# Nanobody edits against V-type ATP synthase subunit F

The target was V-type ATP synthase subunit F from *Candidatus* Methanosuratincola.

Target sequence: MKIFFVGSPQLADGYKIAGVDPIAVATEDDFLQALQSLASNEEAGIVLMDSDYASAVKGKVEKLKIRSKLPVFIEVPGRKTGAAVDLKAMISRIMGVNV

Starting nanobody, numbered sequentially along the chain: QVQLQESGGGLVQAGGSLRLSCAASERTLGRVTRGWFRQGPGKEREFAAAIIVLSGRTYYADSVKGRFTISRDNDKNTVYLQMNSLKPDDTAVYYCAATNAWGSAFVLKEEDYAYWGQGTQVTVSS

Backbone model:
Amino acid sequence: MKIFFVGSPQLADGYKIAGVDPIAVATEDDFLQALQSLASNEEAGIVLMDSDYASAVKGKVEKLKIRSKLPVFIEVPGRKTGAAVDLKAMISRIMGVNV
Amino acid sequence: QVQLQESGGGLVQAGGSLRLSCAASERTLGRVTRGWFRQGPGKEREFAAAIIVLSGRTYYADSVKGRFTISRDNDKNTVYLQMNSLKPDDTAVYYCAATNAWGSAFVLKEEDYAYWGQGTQVTVSS
């Protein structure tokens, strides 16, 4: 079971350091394509979504969340809400909830 | 560390075919996209083809479109480049590369690829 991040290149680097598999995107269409591909990926347990992208295509994201038992799709702060988020603590909490 | 290993290069007559393989040492590490780049004698390295491994979406340089086909075997963690109707101008060292980026904004540019193979020589004789 793996944790992926889909979002801006700027945030992707931070997630890579935290041991999350990042997918860097530049457009909302590529964001959606990546989520759709991960929805059918048997290795994907958790998909962290850049909130800046997820909010722009909210309706389509909600459809993915409803259809998918796994992976679990979780919105995380984008660049605009880039307060000091402890990524390791957040990831540990997410993993603990799913155990 | 991800290691990429190309194979299948060699000498072929014009009009012939070759299939290149790119095996990756591990399935998991940041390999959203696999690409092929090539460097001809006295030339700069140029984009040839790429595939987004997770979706199967492909990209080709205009110079190879219709003649080259990129494909994947996710079970073997391997990407292939089928090269048909080869021309002397296709003579080059072919490099396999990998990146964690998605879409045309990234996959065409060699600077966006983090992992590279050693290269395999393809020589097309007239």

All structures and binding effects were computed rather than measured, and may be mistaken.

## Pro for Leu29, Phe for Asn100

The variant with proline in place of Leu29 and phenylalanine in place of Asn100 was predicted to bind more tightly than the starting nanobody, and both edits were kept. In CDR3, Phe100 retained asparagine's backbone hydrogen bond to target Ala24 and extended its packing from target Pro22 to Ala12, Lys16 and Ala24. In CDR1, Pro29 grazed the target where leucine had made no lasting contact. Either the broader ring or a stiffer loop may have helped.

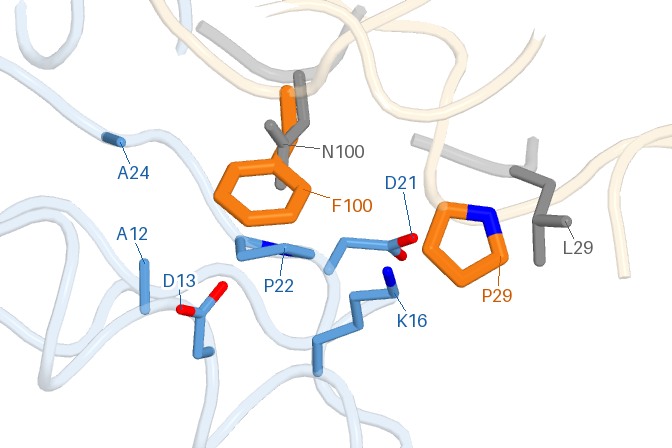
Phenylalanine in place of Asn100 and proline in place of Leu29, with old side chains gray, new ones orange and target residues, including Lys16 and Pro22, blue. In every panel, a dashed line is a polar contact in that particular model; the text counts only contacts that most of the models share.

## Arg for Ser104, Leu for Phe106

The edits were arginine in place of Ser104 and leucine in place of Phe106, both in CDR3: predicted binding held, and neither was kept. Arginine, like serine, only brushed target Asp30, forming no salt bridge. Leucine still lay against target Val25 and Ala26 and traded Pro9 for Ala24, apparently an even exchange.

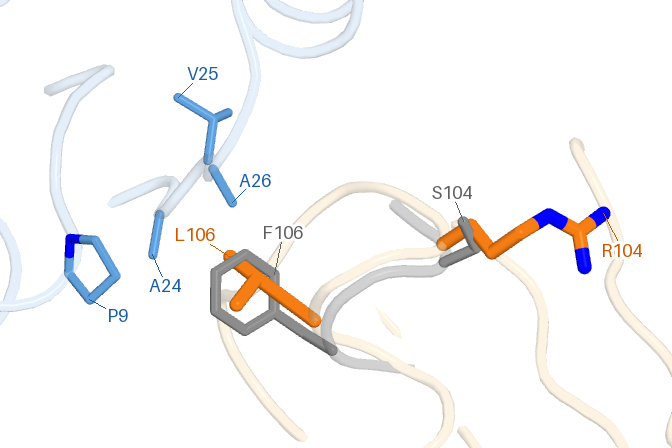
Leucine in place of Phe106 and arginine in place of Ser104, with target Pro9, Val25 and Ala26.

## Asp for Thr28, Asn for Phe100

When aspartate in place of Thr28 and asparagine in place of Phe100 were introduced, the modelled complex was about as tight as before, so the best design so far stood. CDR1 position 28 lost a faint contact with target Asp21. Asn100 kept the backbone bond but packed only against target Pro22. The ring may have mattered little here, or aspartate may have offset its loss.

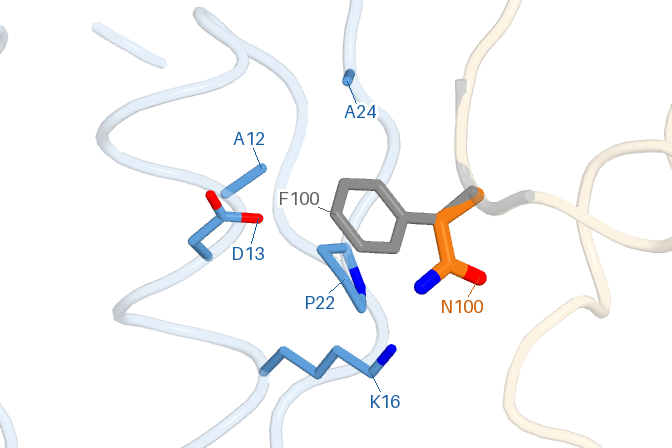
Asparagine in place of Phe100, with target Ala12, Lys16, Pro22 and Ala24.

## Asp for Arg31, Trp for Ala101

The variant with aspartate in place of Arg31 and tryptophan in place of Ala101 was predicted to bind more tightly than the best design so far, and replaced it. Alanine had scarcely reached target Ala24, whereas tryptophan covered Pro9, Ala24, Val25 and Ala26, partly taking over from binder Phe106. Asp31 made no stable contact but removed a positive charge near target Lys2. Binder Arg27 also gained a salt bridge to target Asp21. Nonpolar burial and reduced repulsion could both have contributed.

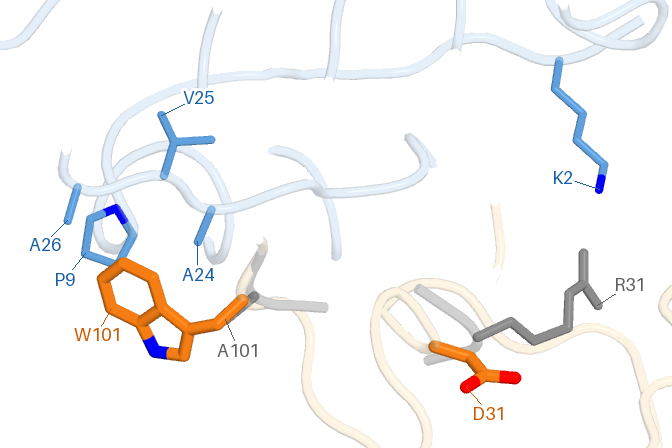
Tryptophan in place of Ala101 and aspartate in place of Arg31, with target Lys2, Pro9 and Val25.

## Asn for Trp101, Tyr for Phe106

The edits were asparagine in place of Trp101 and tyrosine in place of Phe106: predicted binding worsened, and both were dropped. Small, polar Asn101 merely grazed target Ala24. Tyr106 spread from target Ala26 onto Pro9 and Val25 and hydrogen-bonded to the Val25 backbone, which apparently could not replace the tryptophan's packing.

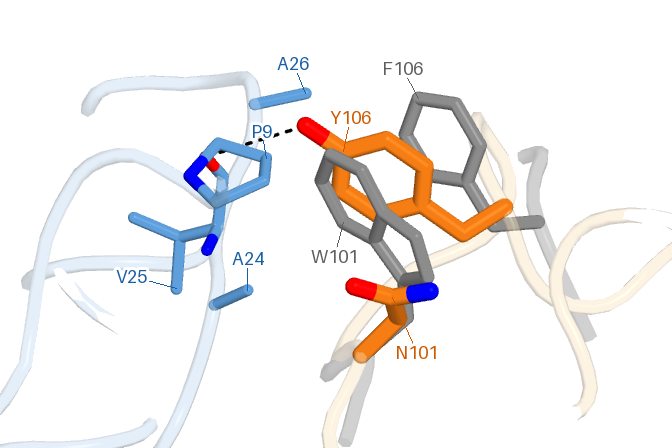
Tyrosine in place of Phe106 and asparagine in place of Trp101, with target Pro9, Ala24 and Val25.

## Ser for Arg27 and Gly30

When serine was introduced in place of both Arg27 and Gly30 in CDR1, the modelled complex was far weaker, and the variant was discarded. Ser27 lost arginine's salt bridge to target Asp21 and most of its contact with Lys2. Position 30 shifted from brushing target Pro22 to brushing Lys16. Losing the charge pair or glycine's backbone freedom could explain the drop.

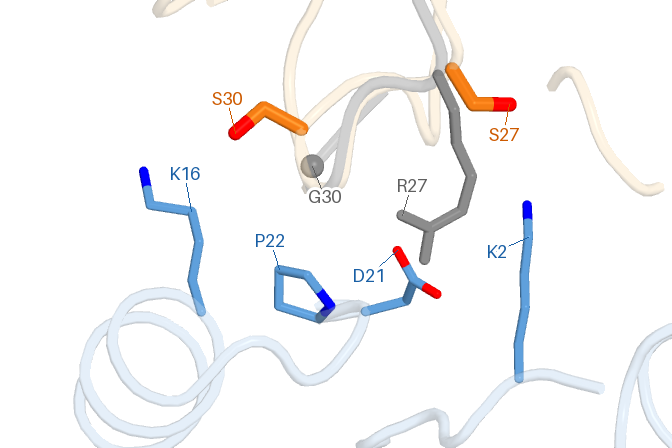
Serine in place of Arg27 and Gly30, with target Lys2, Lys16, Asp21 and Pro22.

## Ser for Pro29, Asn for Phe100

The variant with serine in place of Pro29 and asparagine in place of Phe100 was predicted to bind less tightly than the best design so far, and was set aside. Ser29 gained a backbone hydrogen bond to target Asp21 and packing against Pro22. However, position 100 lost its packing against target Pro9, Ala12, Asp13, Pro22 and Ala24, and binder Arg27 lost its salt bridge, which probably outweighed those gains.

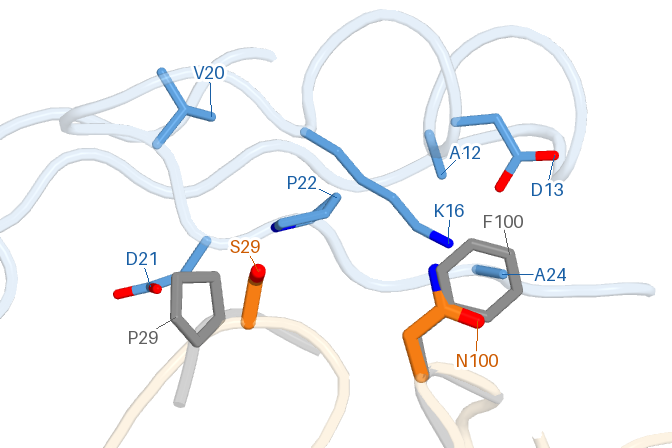
Asparagine in place of Phe100 and serine in place of Pro29, with target Ala12, Asp21 and Pro22.

## Leu for Phe106, Lys for Asp112

The edits were leucine in place of Phe106 and lysine in place of Asp112, both in CDR3: predicted binding improved, and both were carried forward. Leucine touched target Ala26 more lightly than phenylalanine had, and position 112 had no lasting contact either way. Target Asp21 gained packing from binder Pro29 but lost its salt bridge with binder Arg27. These contacts did not explain the improvement.

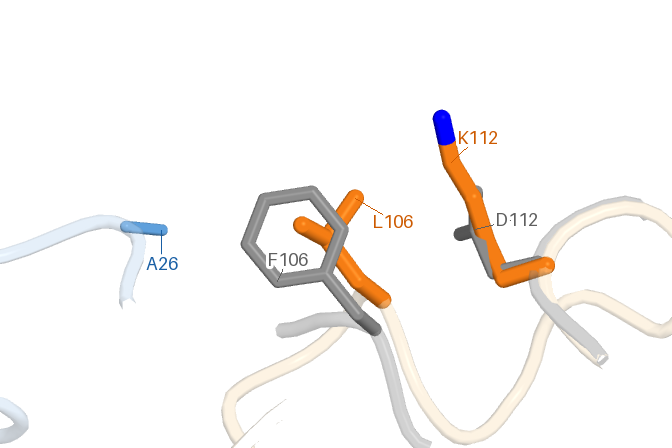
Leucine in place of Phe106 and lysine in place of Asp112, with target Ala26.

## Asn for Trp102, Ile for Tyr115

When asparagine in place of Trp102 and isoleucine in place of Tyr115 were introduced in CDR3, the predicted complex was far weaker and could not be reliably positioned. Neither edit was kept. Trp102 had spanned target Ile23 on a strand and Asp30, Gln33, Ala34 and Ser37 on a helix, while Tyr115 had hydrogen-bonded to target Lys16. Losing the broad indole ring seemed the likelier cause, though it was not tested alone.

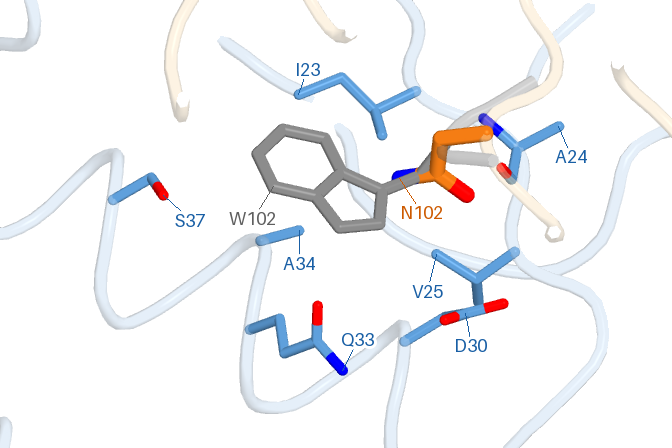
Asparagine in place of Trp102, overlaid on the earlier design's pose, with target Ile23, Gln33 and Ala34.

## Leu for Pro29, Ala for Trp101

The variant with leucine in place of Pro29 and alanine in place of Trp101 was predicted to bind far less tightly than the best design so far, and was dropped. Leu29 reached beyond target Asp21 to Lys16, Gly19 and Pro22, but Ala101 retained only a slight touch on target Ala24. As with asparagine, a small side chain at 101 seemed unable to cover this nonpolar patch.

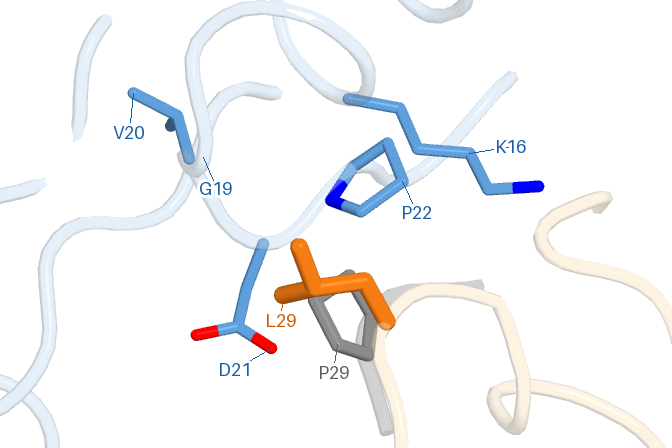
Leucine in place of Pro29, with target Lys16, Gly19, Asp21 and Pro22.

## Asn for Arg57, Glu for Tyr115

The edits were asparagine in place of Arg57, in CDR2, and glutamate in place of Tyr115: predicted binding held, and neither was adopted. Hydrogen bonds to target Gln33 and Lys16, respectively, disappeared, and glutamate formed no salt bridge instead. Both bonds appeared dispensable, perhaps because water could satisfy the same groups.

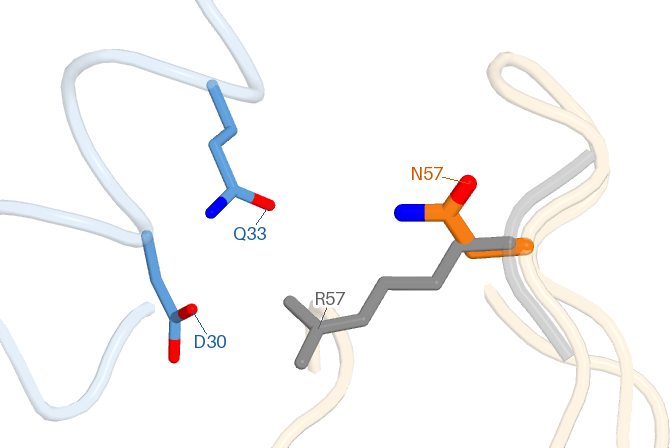
Asparagine in place of Arg57, with target Asp30 and Gln33.

## Arg for Phe100, Asn for Trp102

When arginine in place of Phe100 and asparagine in place of Trp102 were introduced, the computed complex was far weaker, with no dependable binding arrangement, and both edits were discarded. Each aromatic residue had packed broadly and shared a backbone hydrogen bond with target Ala24. Charged and polar replacements probably suited that surface poorly. Both variants lacking Trp102 had now lost a reliable pose.

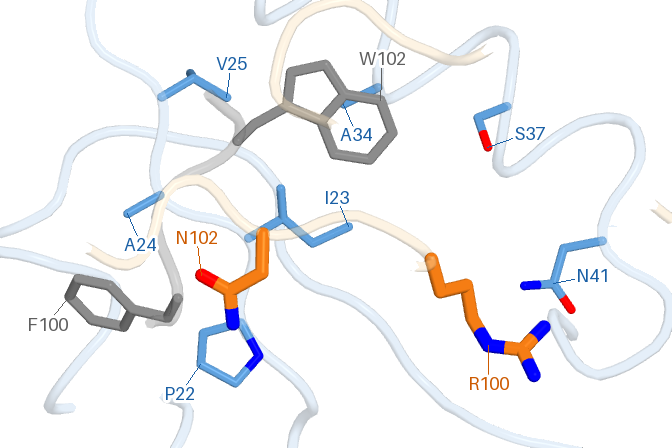
Asparagine in place of Trp102 and arginine in place of Phe100, with target Pro22, Ile23 and Ala34.

## His for Gly30, Ile for Ser104

The variant with histidine in place of Gly30 and isoleucine in place of Ser104 was predicted to bind less tightly than the best design so far, and was not kept. His30 gained packing and a hydrogen bond with target Lys16, while Ile104 lost a marginal contact with target Asp30. The contacts gave no clear reason, but CDR1 may have needed glycine's flexibility.

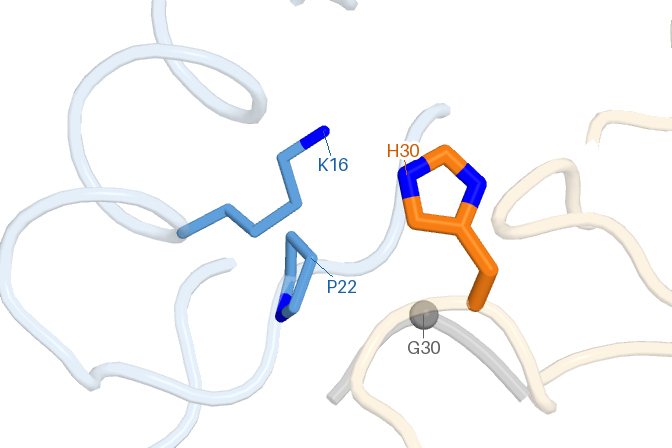
Histidine in place of Gly30, with target Lys16 and Pro22.

## Asn for Ser104, Leu for Tyr115

The edits were asparagine in place of Ser104 and leucine in place of Tyr115: predicted binding held, leaving the best design so far unchanged. Asn104 gained a hydrogen bond to target Asp30, and Leu115 lost the one to target Lys16. The changes may have cancelled, or each counted for little.

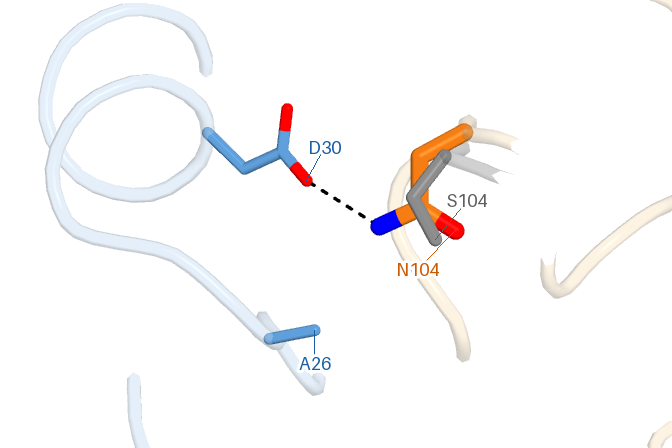
Asparagine in place of Ser104, with target Ala26 and Asp30.

## Thr for Arg27, Asp for Gly103

When threonine in place of Arg27 and aspartate in place of Gly103 were introduced, the predicted complex was far weaker and its geometry uncertain, so both were dropped. Arg27 had formed a salt bridge with target Glu43, despite lying near Lys2, and Gly103 in CDR3 had skimmed target Asp30. The pair plausibly removed an attraction and added a repulsion.

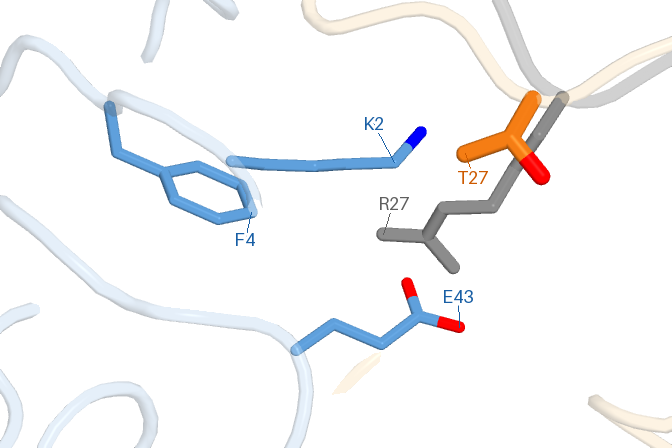
Threonine in place of Arg27, overlaid on the earlier design's pose, with target Lys2, Phe4 and Glu43.

## Ile for Thr28, Asp for Gly103

The variant with isoleucine in place of Thr28 and aspartate in place of Gly103 was predicted to bind less tightly than the best design so far, and was set aside. Ile28 lost only a light touch on target Asp21, while Asp103 put a negative charge beside target Asp30, probably repelling it. The steeper drop when Asp103 came with Thr27 suggested that binder Arg27 mattered too.

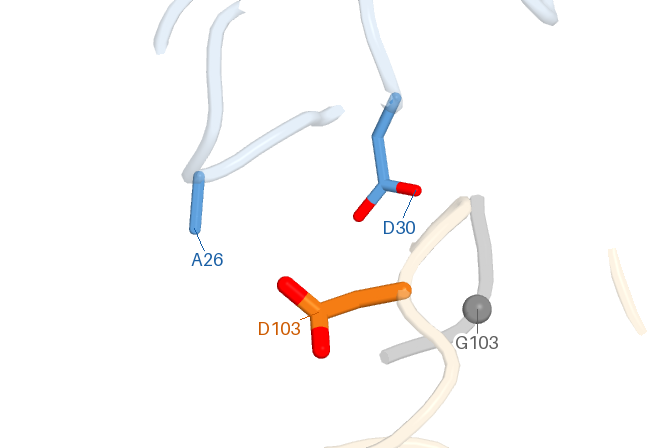
Aspartate in place of Gly103, with target Ala26 and Asp30.

## Leu for Pro29, Asn for Phe100

The edits were leucine in place of Pro29 and asparagine in place of Phe100, restoring two starting residues: predicted binding worsened, and neither was kept. Leu29 added contact with target Gly19, but Asn100 kept only the backbone bond to target Ala24. Lost ring packing or a looser CDR1 may have been responsible. Leu29 had fared worse alongside Ala101, suggesting that Trp101 mattered more than Phe100.

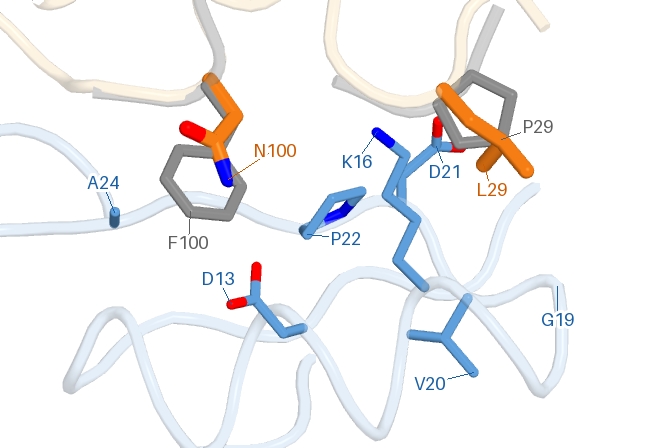
Asparagine in place of Phe100 and leucine in place of Pro29, with target Gly19, Pro22 and Ala24.

## Phe for Pro29 and Trp101

When phenylalanine was introduced in place of both Pro29 and Trp101, the modelled complex was far weaker, and the variant was discarded. Phe29 added contacts with target Gly19 and Val20, while Phe101 held target Pro9 and Ala24 but lost Val25 and Ala26. A single ring may have been too small there, although losing proline could also have contributed.

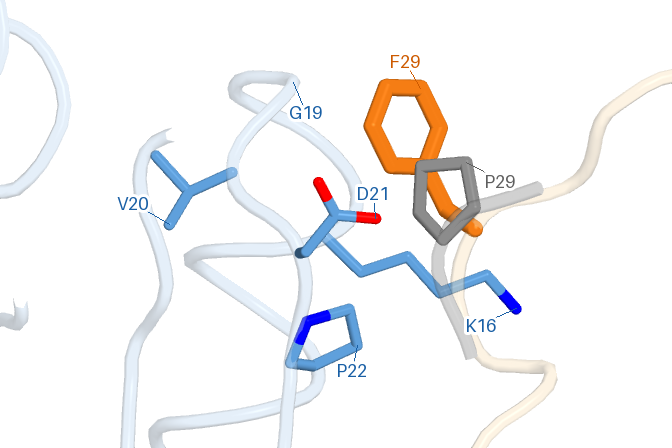
Phenylalanine in place of Pro29, with target Gly19, Val20 and Asp21.

## The final design and what the target favored

The best design overall carried Pro29, Asp31, Phe100, Trp101, Leu106 and Lys112. It was predicted to bind far better than the starting nanobody, with a confidently modelled interface.

Final sequence: QVQLQESGGGLVQAGGSLRLSCAASERTPGDVTRGWFRQGPGKEREFAAAIIVLSGRTYYADSVKGRFTISRDNDKNTVYLQMNSLKPDDTAVYYCAATFWWGSALVLKEEKYAYWGQGTQVTVSS

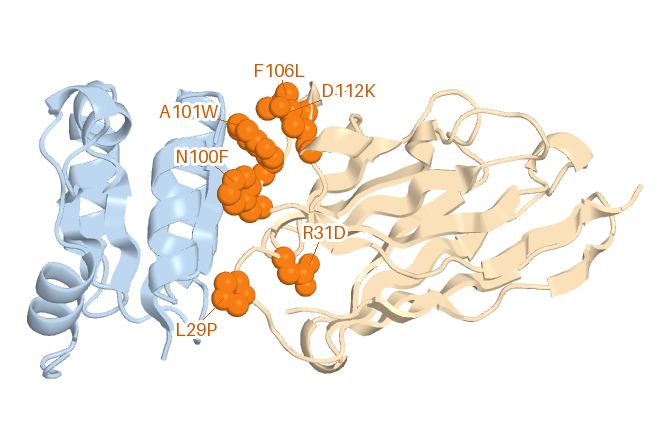
The whole final complex, with the target pale blue, the binder pale orange and side chains that differ from the start as orange spheres.

The predictions favored three consecutive aromatic residues in CDR3: Phe100 against target Pro9, Ala12 and Pro22, Trp101 over target Pro9 and Ala24 to Ala26, and Trp102 between target Ile23 and the neighboring helix. Backbone hydrogen bonds from binder positions 100 and 102 to target Ala24 anchored this stretch. Because edits came in pairs, individual roles remained inferences, better supported for the tryptophans than for Phe100.

In CDR1, the predictions favored arginine at 27 within reach of target Asp21 or Glu43, proline at 29 and glycine at 30. Binder positions 57, 104, 106 and 115 tolerated some changes, and extra hydrogen bonds brought no evident gain. The predictions argued against shrinking either tryptophan, removing Arg27, adding a side chain at 30, or placing a negative charge at 103 beside target Asp30.